Q: The target is a bacterial tetratricopeptide repeat protein: MTGQDFRQLVRQGIAAADQGNTLDALLHLETAARLGSTPTLASYLGYCLARERQEFKEAASLCRQALTKEPEKAIHYLNLGRVFLAAGEKRLAVNAFQQGLKRERHRLILEELKRLGIRRRPVVPPLSRSHPVNKYLGLAFTRLRMR

The starting binder is a nanobody, numbered sequentially along its chain: QVQLVESGGGLVQAGGSLRLSCAVSGRNISRYTVGWFRQAPGKEREFVAGIILRYGFSYVADSAKGRFTISRDNAKNSVYLQMDSLKPEDTALYYCAAAGNSLYDDYTDASFYDYWGQGTQVTVSS

Predicted complex (target, then binder):
């Protein structure tokens, strides 16, 4: 095992996933997971598992593990939101994307929201502050009704 | 459907090390997350560390970060908690627990876990 092999596999998997080639990404990322683990590997692996194998529960768990270690990184919210989309949970996906934008501006999250018909209004900044999306954040991380 | 048996507890001096083991048996156990929890006298049960069995991804609570390591051995269906630099405040009854993965669950919350071991006592003397 070499660190260069691990990093190259993760880099290749991320590049493929960001281009929508989740099958190729999954092959690289599963191989990388045998060599090591990082939060970025976990959340991208989750996204690819949801898309390619419909393993939504394990996918969400991987993204949440990444968020536990790196709650400030928007990329994990992107990947979690994409897992929710693949699972047919649009409201949870929008919630996750909005949480990611609270941490930092992220082009791919903005693209996902645009694709869903949810737009940022460039002229009137404060409408989103009263938006009920904040209520949905509690639902994304709670067990109250899911067991 | 899943059974967990803890071992490896005992009395150890502060600054010492201890390794807890959790033997996991049952059907489809690779699809589970295993967590370690602890409960000190007079305190609520708290999350210590967790690991996703299939992929080995893990995380450790802030109170144990840098001192405890969770790992797995899939050939033996076992999960380990390596505890280093032990402090008297680590004294507690330690439980391993298993949860099926869920779209909505928080694995640091004990109510998520469906299967529990009986616990193993760790006592750290000064």
């Amino acid at each position: 095992m070499t660190g260069q092999d691990f990093r190259q596999l993760v880099r290749q998997g991320i590049a493929a996933a960001d281009q929508g080639n989740t099958l190729d990404a999954l092959l690289h990322l599963e191989t990388a997971a045998r060599l090591g683990s990082t939060p970025t590997l976990a959340s991208y692996l989750g996204y690819c598992l949801a898309r390619e194998r419909q393993e939504f529960k394990e996918a969400a768990s991987l993204c949440r593990q990444a968020l536990t270690k790196e709650p400030e990184k928007a990329i994990h919210y992107l990947n979690l939101g994409r897992v929710f989309l693949a699972a047919g949970e649009k409201r949870l996906a929008v919630n996750a994307f909005q949480q990611g934008l609270k941490r930092e501006r992220h082009r791919l999250i903005l693209e996902e929201l645009k694709r869903l018909g949810i737009r940022r209004r460039p002229v009137v900044p404060p409408l989103s502050r009263s938006h009920p999306v904040n209520k949905y954040l509690g639902l994304a991380f709670t067990r109250l009704r899911m067991r | 459907q899943v059974q967990l048996v803890e071992s490896g507890g005992g009395l150890v001096q502060a600054g010492g090390s201890l390794r807890l083991s959790c033997a996991v048996s049952g059907r489809n156990i690779s699809r589970y997350t295993v967590g370690w929890f602890r409960q000190a006298p007079g305190k609520e049960r708290e999350f210590v560390a967790g690991i996703i069995l299939r992929y080995g991804f893990s995380y450790v609570a802030d109170s144990a970060k840098g001192r405890f390591t969770i790992s797995r051995d899939n050939a033996k269906n076992s999960v380990y908690l390596q505890m280093d630099s032990l402090k008297p405040e680590d004294t507690a009854l330690y439980y391993c627990a298993a949860a099926g993965n869920s779209l909505y669950d928080d694995y640091t919350d004990a109510s998520f876990y469906d299967y529990w071991g009986q616990g193993t006592q760790v006592t750290v003397s000064s």

A: All structures and outcomes here come from computational prediction, and real binding may differ.

Q: The first candidate carries R54Q and Y104G. The binder's Arg54, in CDR2, forms salt bridges with target Glu55 and Glu58. Its Tyr104, in CDR3, hydrogen-bonds to target Glu89 and rests on Leu92. Is it predicted to lose affinity?

A: Yes, a great deal, and no reliable pose emerges. Glutamine lacks the charge and glycine the side chain, so either loss could be responsible.

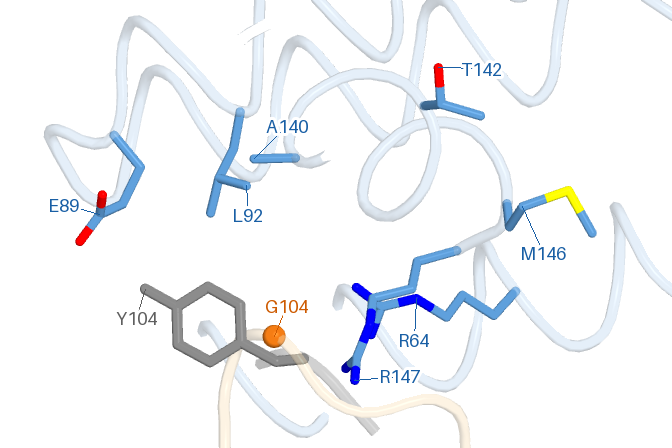
Y104G near target Arg64, Glu89 and Leu92, with the old side chain gray, the new one orange and target residues blue. In every panel, a dashed line is a polar contact in that particular model; the description keeps to bonds found in a majority of the models.

Q: Evaluate Y104G with S102P, where the serine's backbone hydrogen-bonds to target Arg64: better, worse or equivalent?

A: A much worse binder, as modelled, with no dependable placement. Proline restricts the backbone while glycine loosens it, and either might distort CDR3.

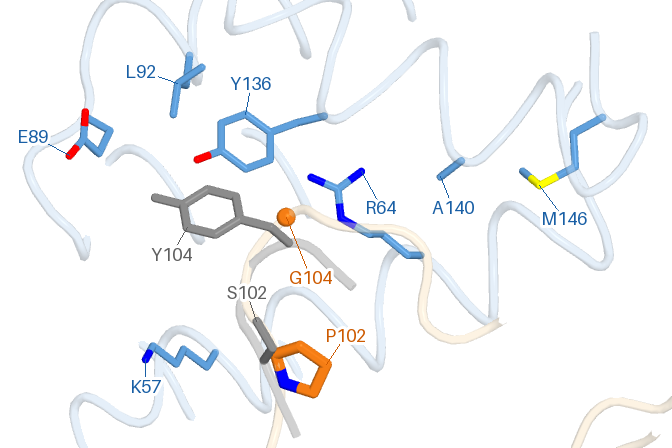
Y104G and S102P near target Lys57, Arg64, Glu89 and Leu92.

Q: Do S102G and F112D weaken binding? Both are in CDR3, where Phe112 lies against target Arg143.

A: Yes, they are predicted to, and the pose becomes uncertain. Aspartate could in principle pair with arginine, but lost aromatic packing or a floppier loop may matter more.

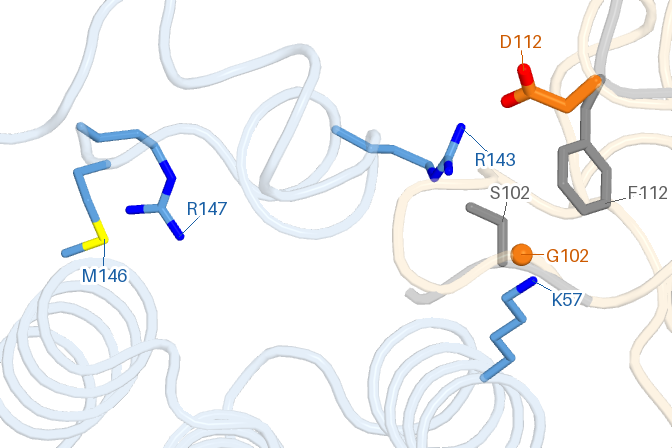
S102G and F112D near target Lys57, Arg143 and Arg147.

Q: The binder's Tyr55, in CDR2, sits against target Leu45, Leu49 and Leu62. Does the Y55I variant lose affinity?

A: Yes, predicted affinity falls sharply, without a trustworthy pose. Isoleucine is hydrophobic too, but its short, branched shape probably cannot cover these helical leucines as a ring does.

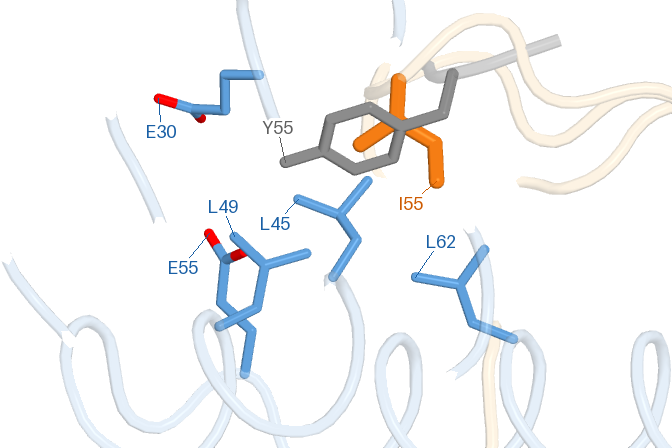
Y55I near target Leu45, Leu49 and Leu62.

Q: How does S102W with L103V compare? Like Ser102, the binder's Leu103 bonds to target Arg64 through its backbone, and it also contacts Phe56, Phe84 and Glu89.

A: It is computed to bind far worse and finds no convincing position. Tryptophan may crowd the loop, or valine may fall short of the target's phenylalanines.

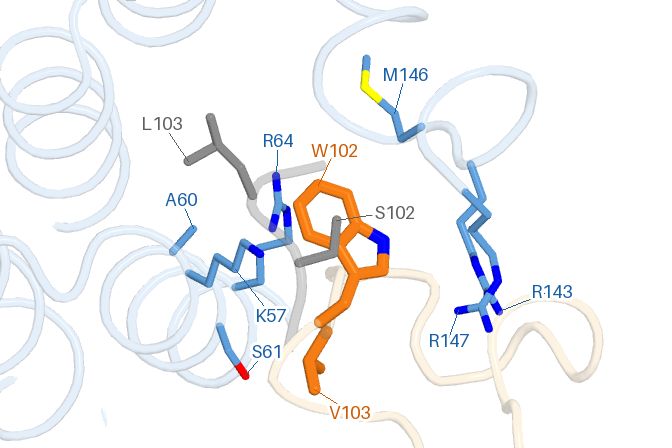
L103V and S102W near target Lys57, Ala60, Ser61 and Arg64.

Q: Y55F and Y104M change the tyrosines on the target's leucine patch and at its Glu89. Do they weaken binding?

A: No, predicted binding looks about the same, and the working design stays. Phe55 keeps the target leucines and adds Glu58. Met104 gives up the hydrogen bond but meets target Phe84 and Leu92, while the binder's Tyr107 reaches target Gln65. A ring at 55 and hydrophobic bulk at 104 seem to suffice.

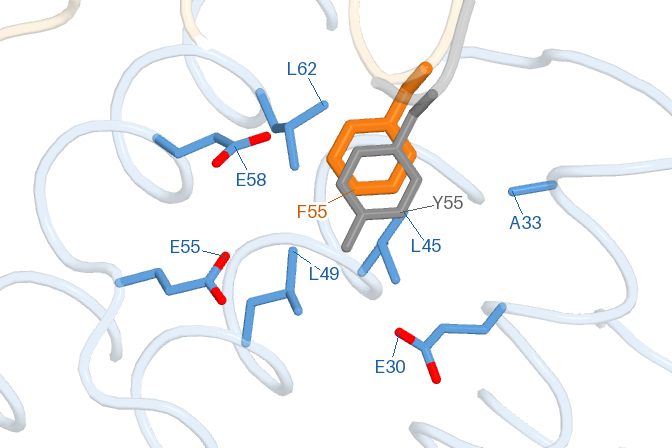
Y55F near target Leu45, Leu49, Glu58 and Leu62.

Q: The binder's Ile52, in CDR2, touches target Ser61, Leu62 and Gln65. Does I52T cost affinity?

A: No, it brings a large predicted gain and enters the working design. Thr52 only grazes target Gln65, but the binder's Arg31 and Arg54 gain salt bridges to target Glu55 and Glu30 respectively, and its Asn101 hydrogen-bonds to target Ser61. A smaller, more polar residue plausibly lets the surrounding loops settle better.

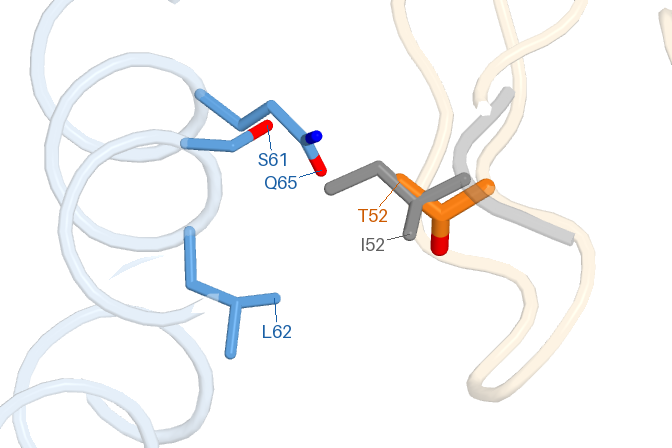
I52T near target Ser61, Leu62 and Gln65.

Q: Evaluate D105M with T108I, in CDR3. Asp105 bonds to target Arg64 through its backbone, and Thr108 brushes target Thr68.

A: A better binder by prediction, so both carry forward. Met105 keeps the backbone bond, and Ile108 has no lasting contact. The binder's Asp106 now leans on target Arg64, and its Tyr107 hydrogen-bonds to target Thr68. The benefit may come through loop shape, though neither mutation can be singled out.

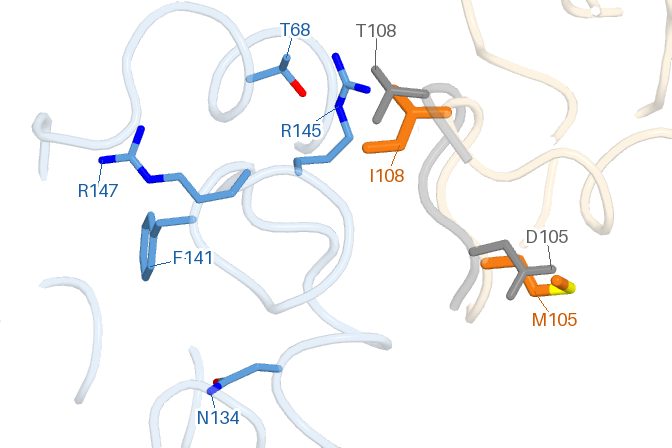
D105M and T108I near target Thr68, Phe141 and Arg145.

Q: The binder's Tyr55 now hydrogen-bonds to target Glu30 and touches Ala33 as well as the leucines. Does Y55M weaken binding?

A: Yes, severely in the prediction, leaving no credible pose. With isoleucine also disfavored and phenylalanine tolerated, the flat ring appears more important than hydrophobicity alone.

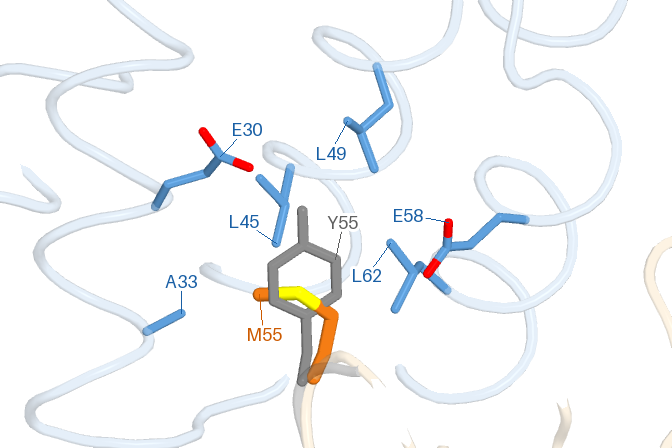
Y55M near target Glu30, Ala33, Leu45, Leu49 and Leu62.

Q: The binder's Asp106 rests against target Arg64. Does the D106E variant lose affinity?

A: Yes, the expected loss is large, and the placement is unreliable. The charge is unchanged, so the extra methylene may simply not fit this part of the loop.

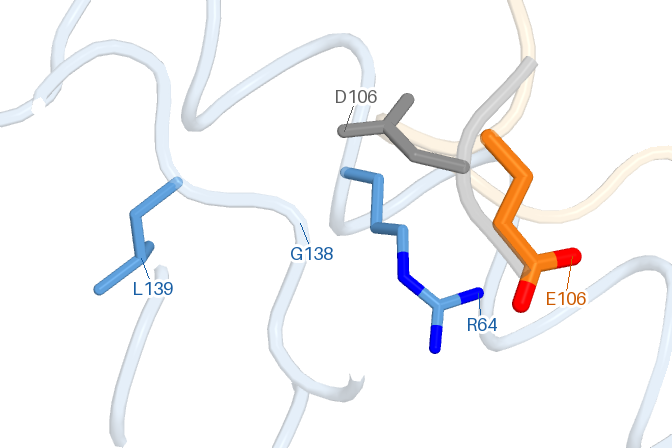
D106E near target Arg64, Gly138 and Leu139.

Q: Is F57I with M105G better, worse or equivalent? The binder's Phe57, in CDR2, nestles among target Ser37, Leu41, Ala42, Leu45 and Leu62, and Met105 makes its backbone bond to target Arg64.

A: Worse, as computed. Ile57 no longer reaches target Leu41 or Leu45, though Gly105 keeps the bond. The binder's Arg54, Asp106 and Tyr107 lose their links to target Glu30, Arg64 and Thr68 respectively. An underfilled pocket or a looser CDR3 could explain it.

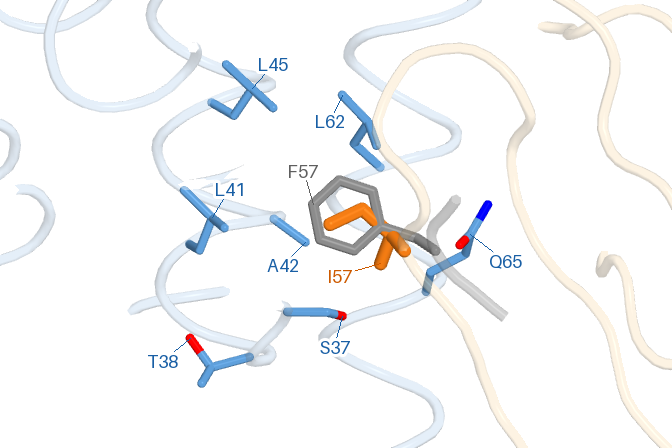
F57I near target Ser37, Leu41, Ala42, Leu45 and Leu62.

Q: The binder's Arg31, in CDR1, lies along target Glu55 and Glu58, forming a salt bridge with Glu55. Does R31L weaken binding?

A: Yes, greatly, according to the model. Leu31 only skims target Glu58. Some packing appears elsewhere, but the binder's Tyr55, Asn101 and Asp106 lose links to target Leu62, Ser61 and Arg64 respectively. This acidic patch evidently suits a positive partner better than a hydrophobic one.

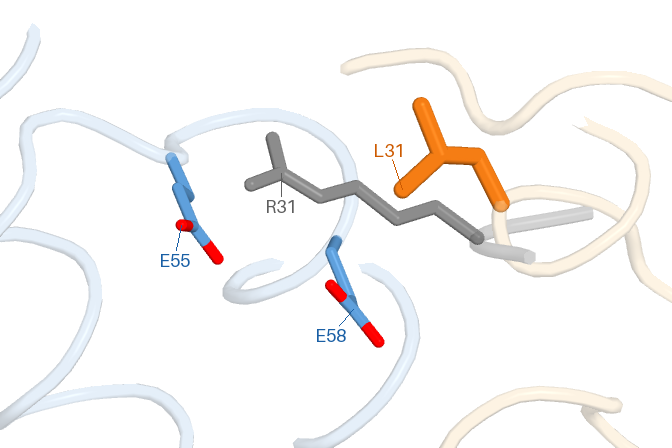
R31L near target Glu55 and Glu58.

Q: Y55P and F57K replace the CDR2 rings that cover the target's hydrophobic surface around Leu45 and Leu62. Is affinity lost?

A: Yes, a heavy loss is predicted, with no settled pose. Proline could bend the loop, and lysine would bring charge into an oily pocket.

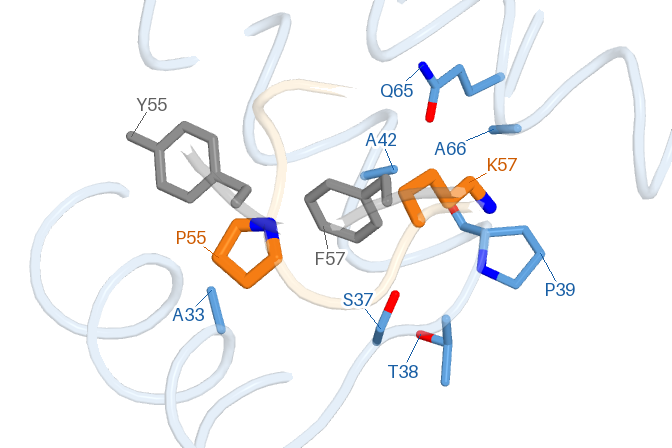
F57K and Y55P near target Ala33, Ser37, Ala42 and Gln65.

Q: Evaluate L103I with I108S. The binder's Leu103 touches target Phe56 and Phe84 and bonds to Arg64, while Ile108 has no regular partner.

A: A much worse binder, as predicted. Ile103 keeps target Phe84 and Arg64 but trades Phe56 for Lys57 and Ala60, and Ser108 stays free. The binder's Tyr104 loses its bond to target Glu89, Asp106 leaves target Arg64, and Tyr107 switches from target Thr68 to Ser61. Branching near the backbone at 103 may displace the loop, but I108S could contribute.

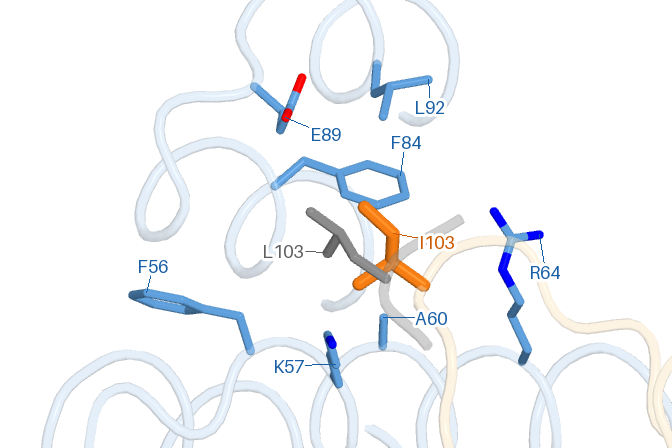
L103I near target Phe56, Lys57, Ala60 and Phe84.

Q: Do G100E and Y107P, in CDR3, weaken binding? Gly100 has no steady contact, and Tyr107 touches target Gln65 and hydrogen-bonds to Thr68.

A: No, they are predicted to strengthen it, and both join the working design. Glu100 finds no consistent partner, while Pro107 lies against target Arg64, which also gains a bond from the binder's Tyr104 backbone. The binder's Arg54 lets go of target Glu30. Proline may stiffen the loop usefully, though its effect is not separated from glutamate's.

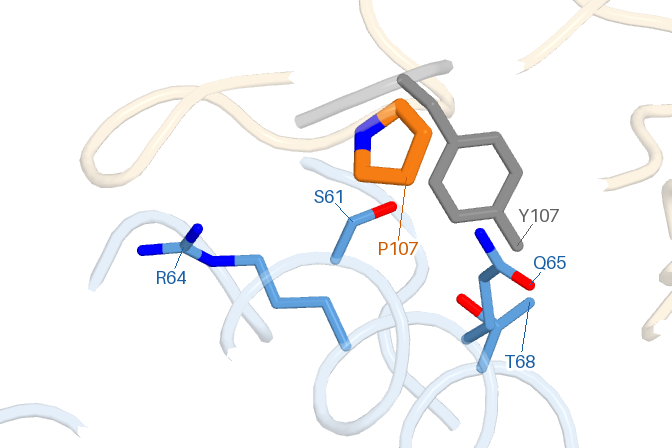
Y107P near target Ser61, Arg64, Gln65 and Thr68.

Q: The binder's Ser58, in CDR2, makes a backbone bond to target Lys69, as Met105 does to target Arg64. Does S58T with M105G lose affinity?

A: Yes, modelled affinity drops. Both bonds survive, Thr58 adds one to target Gln65, and the binder's Asn101 adds one to target Glu58. However, its Arg31 and Arg54 lose their salt bridges to target Glu55 and Glu58 respectively, and Tyr104 stops packing against target Glu89. Those losses probably outweigh the additions.

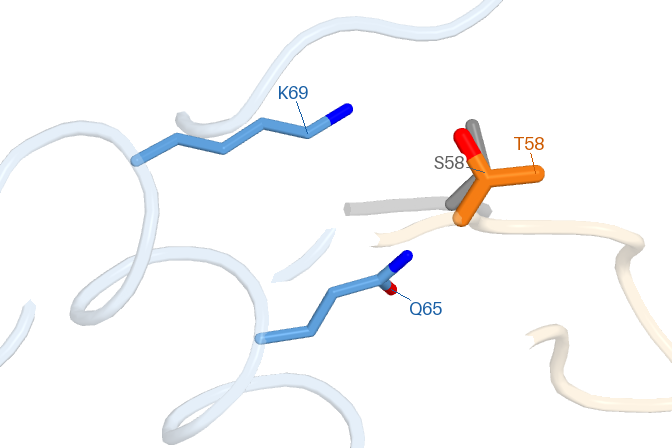
S58T near target Gln65 and Lys69.

Q: How do F57I and M105G fare on the current working design, where Phe57 fills the same pocket and Met105 still bonds to target Arg64?

A: Far worse, in the prediction. Ile57 misses target Leu45, and Gly105 keeps its bond. The binder's Ile108 reaches target Thr68, but its Tyr104 loses the bond to target Arg64 and the packing on Glu89. Both loops seem to fit less well.

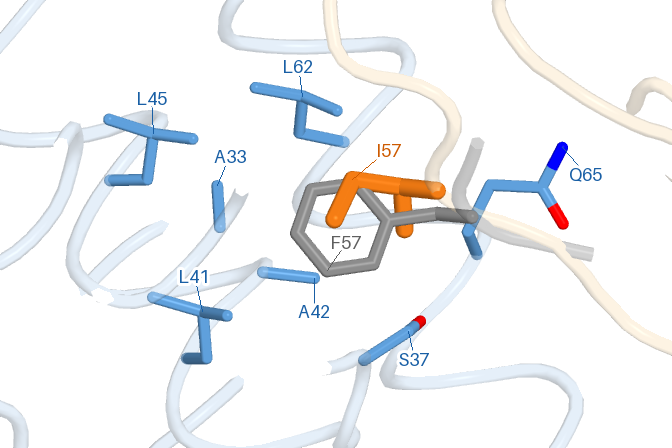
F57I near target Leu41, Ala42, Leu45 and Leu62.

Q: Does M105G alone, at that backbone contact with target Arg64, weaken binding?

A: Yes, it is expected to. The bond persists and the binder's Leu103 gains target Glu89, but Tyr104 suffers the same losses and Asp106 leaves target Arg64. Glycine's flexibility probably unsettles its neighbors. This mutation could account for the decline seen with S58T, while the steeper fall with F57I suggests that isoleucine adds its own penalty.

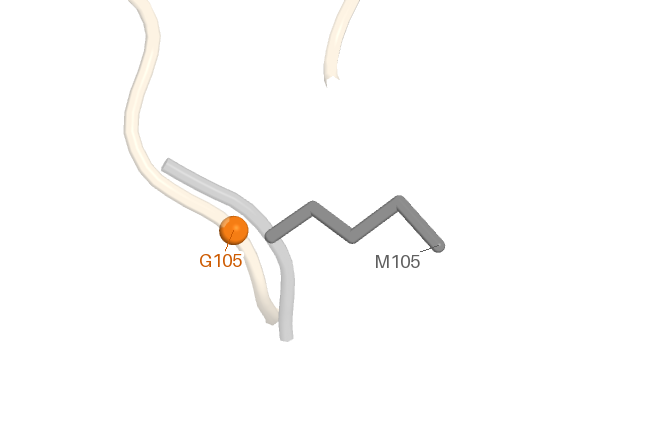
M105G, with no target residue close enough to be drawn.

Q: Which design is best overall?

A: The working design with I52T, G100E, D105M, Y107P and T108I, predicted to bind far better than the start and with a confidently modelled interface: QVQLVESGGGLVQAGGSLRLSCAVSGRNISRYTVGWFRQAPGKEREFVAGITLRYGFSYVADSAKGRFTISRDNAKNSVYLQMDSLKPEDTALYYCAAAENSLYMDPIDASFYDYWGQGTQVTVSS

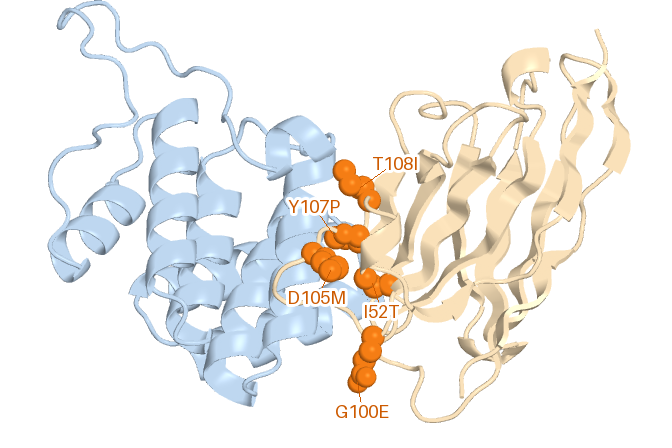
The whole final complex, with the target pale blue, the binder pale orange and side chains that differ from the start as orange spheres.

Q: What does this target want from a binder?

A: The predictions favor aromatic rings at binder positions 55 and 57, covering the hydrophobic surface around target Leu45, with a small threonine at 52. They favor arginines at 31 and 54 facing target Glu55 and Glu58, even though Arg54 sits near the target's like-charged Arg53.

In CDR3, they favor leucine at 103 against target Phe56 and Phe84, and a bulky residue at 104 by target Leu92. The backbone of binder residues 103 to 105 bonds to target Arg64, with Asp106 and Pro107 alongside, so loop shape appears to count as much as side-chain chemistry.

The changes to avoid are nonaromatic residues at 55 or 57, leucine at 31, glycine at 105 and glutamate at 106. Glycine at 104, valine or isoleucine at 103 and replacements for Ser102 also look unfavorable, though they appear only in combination with other mutations.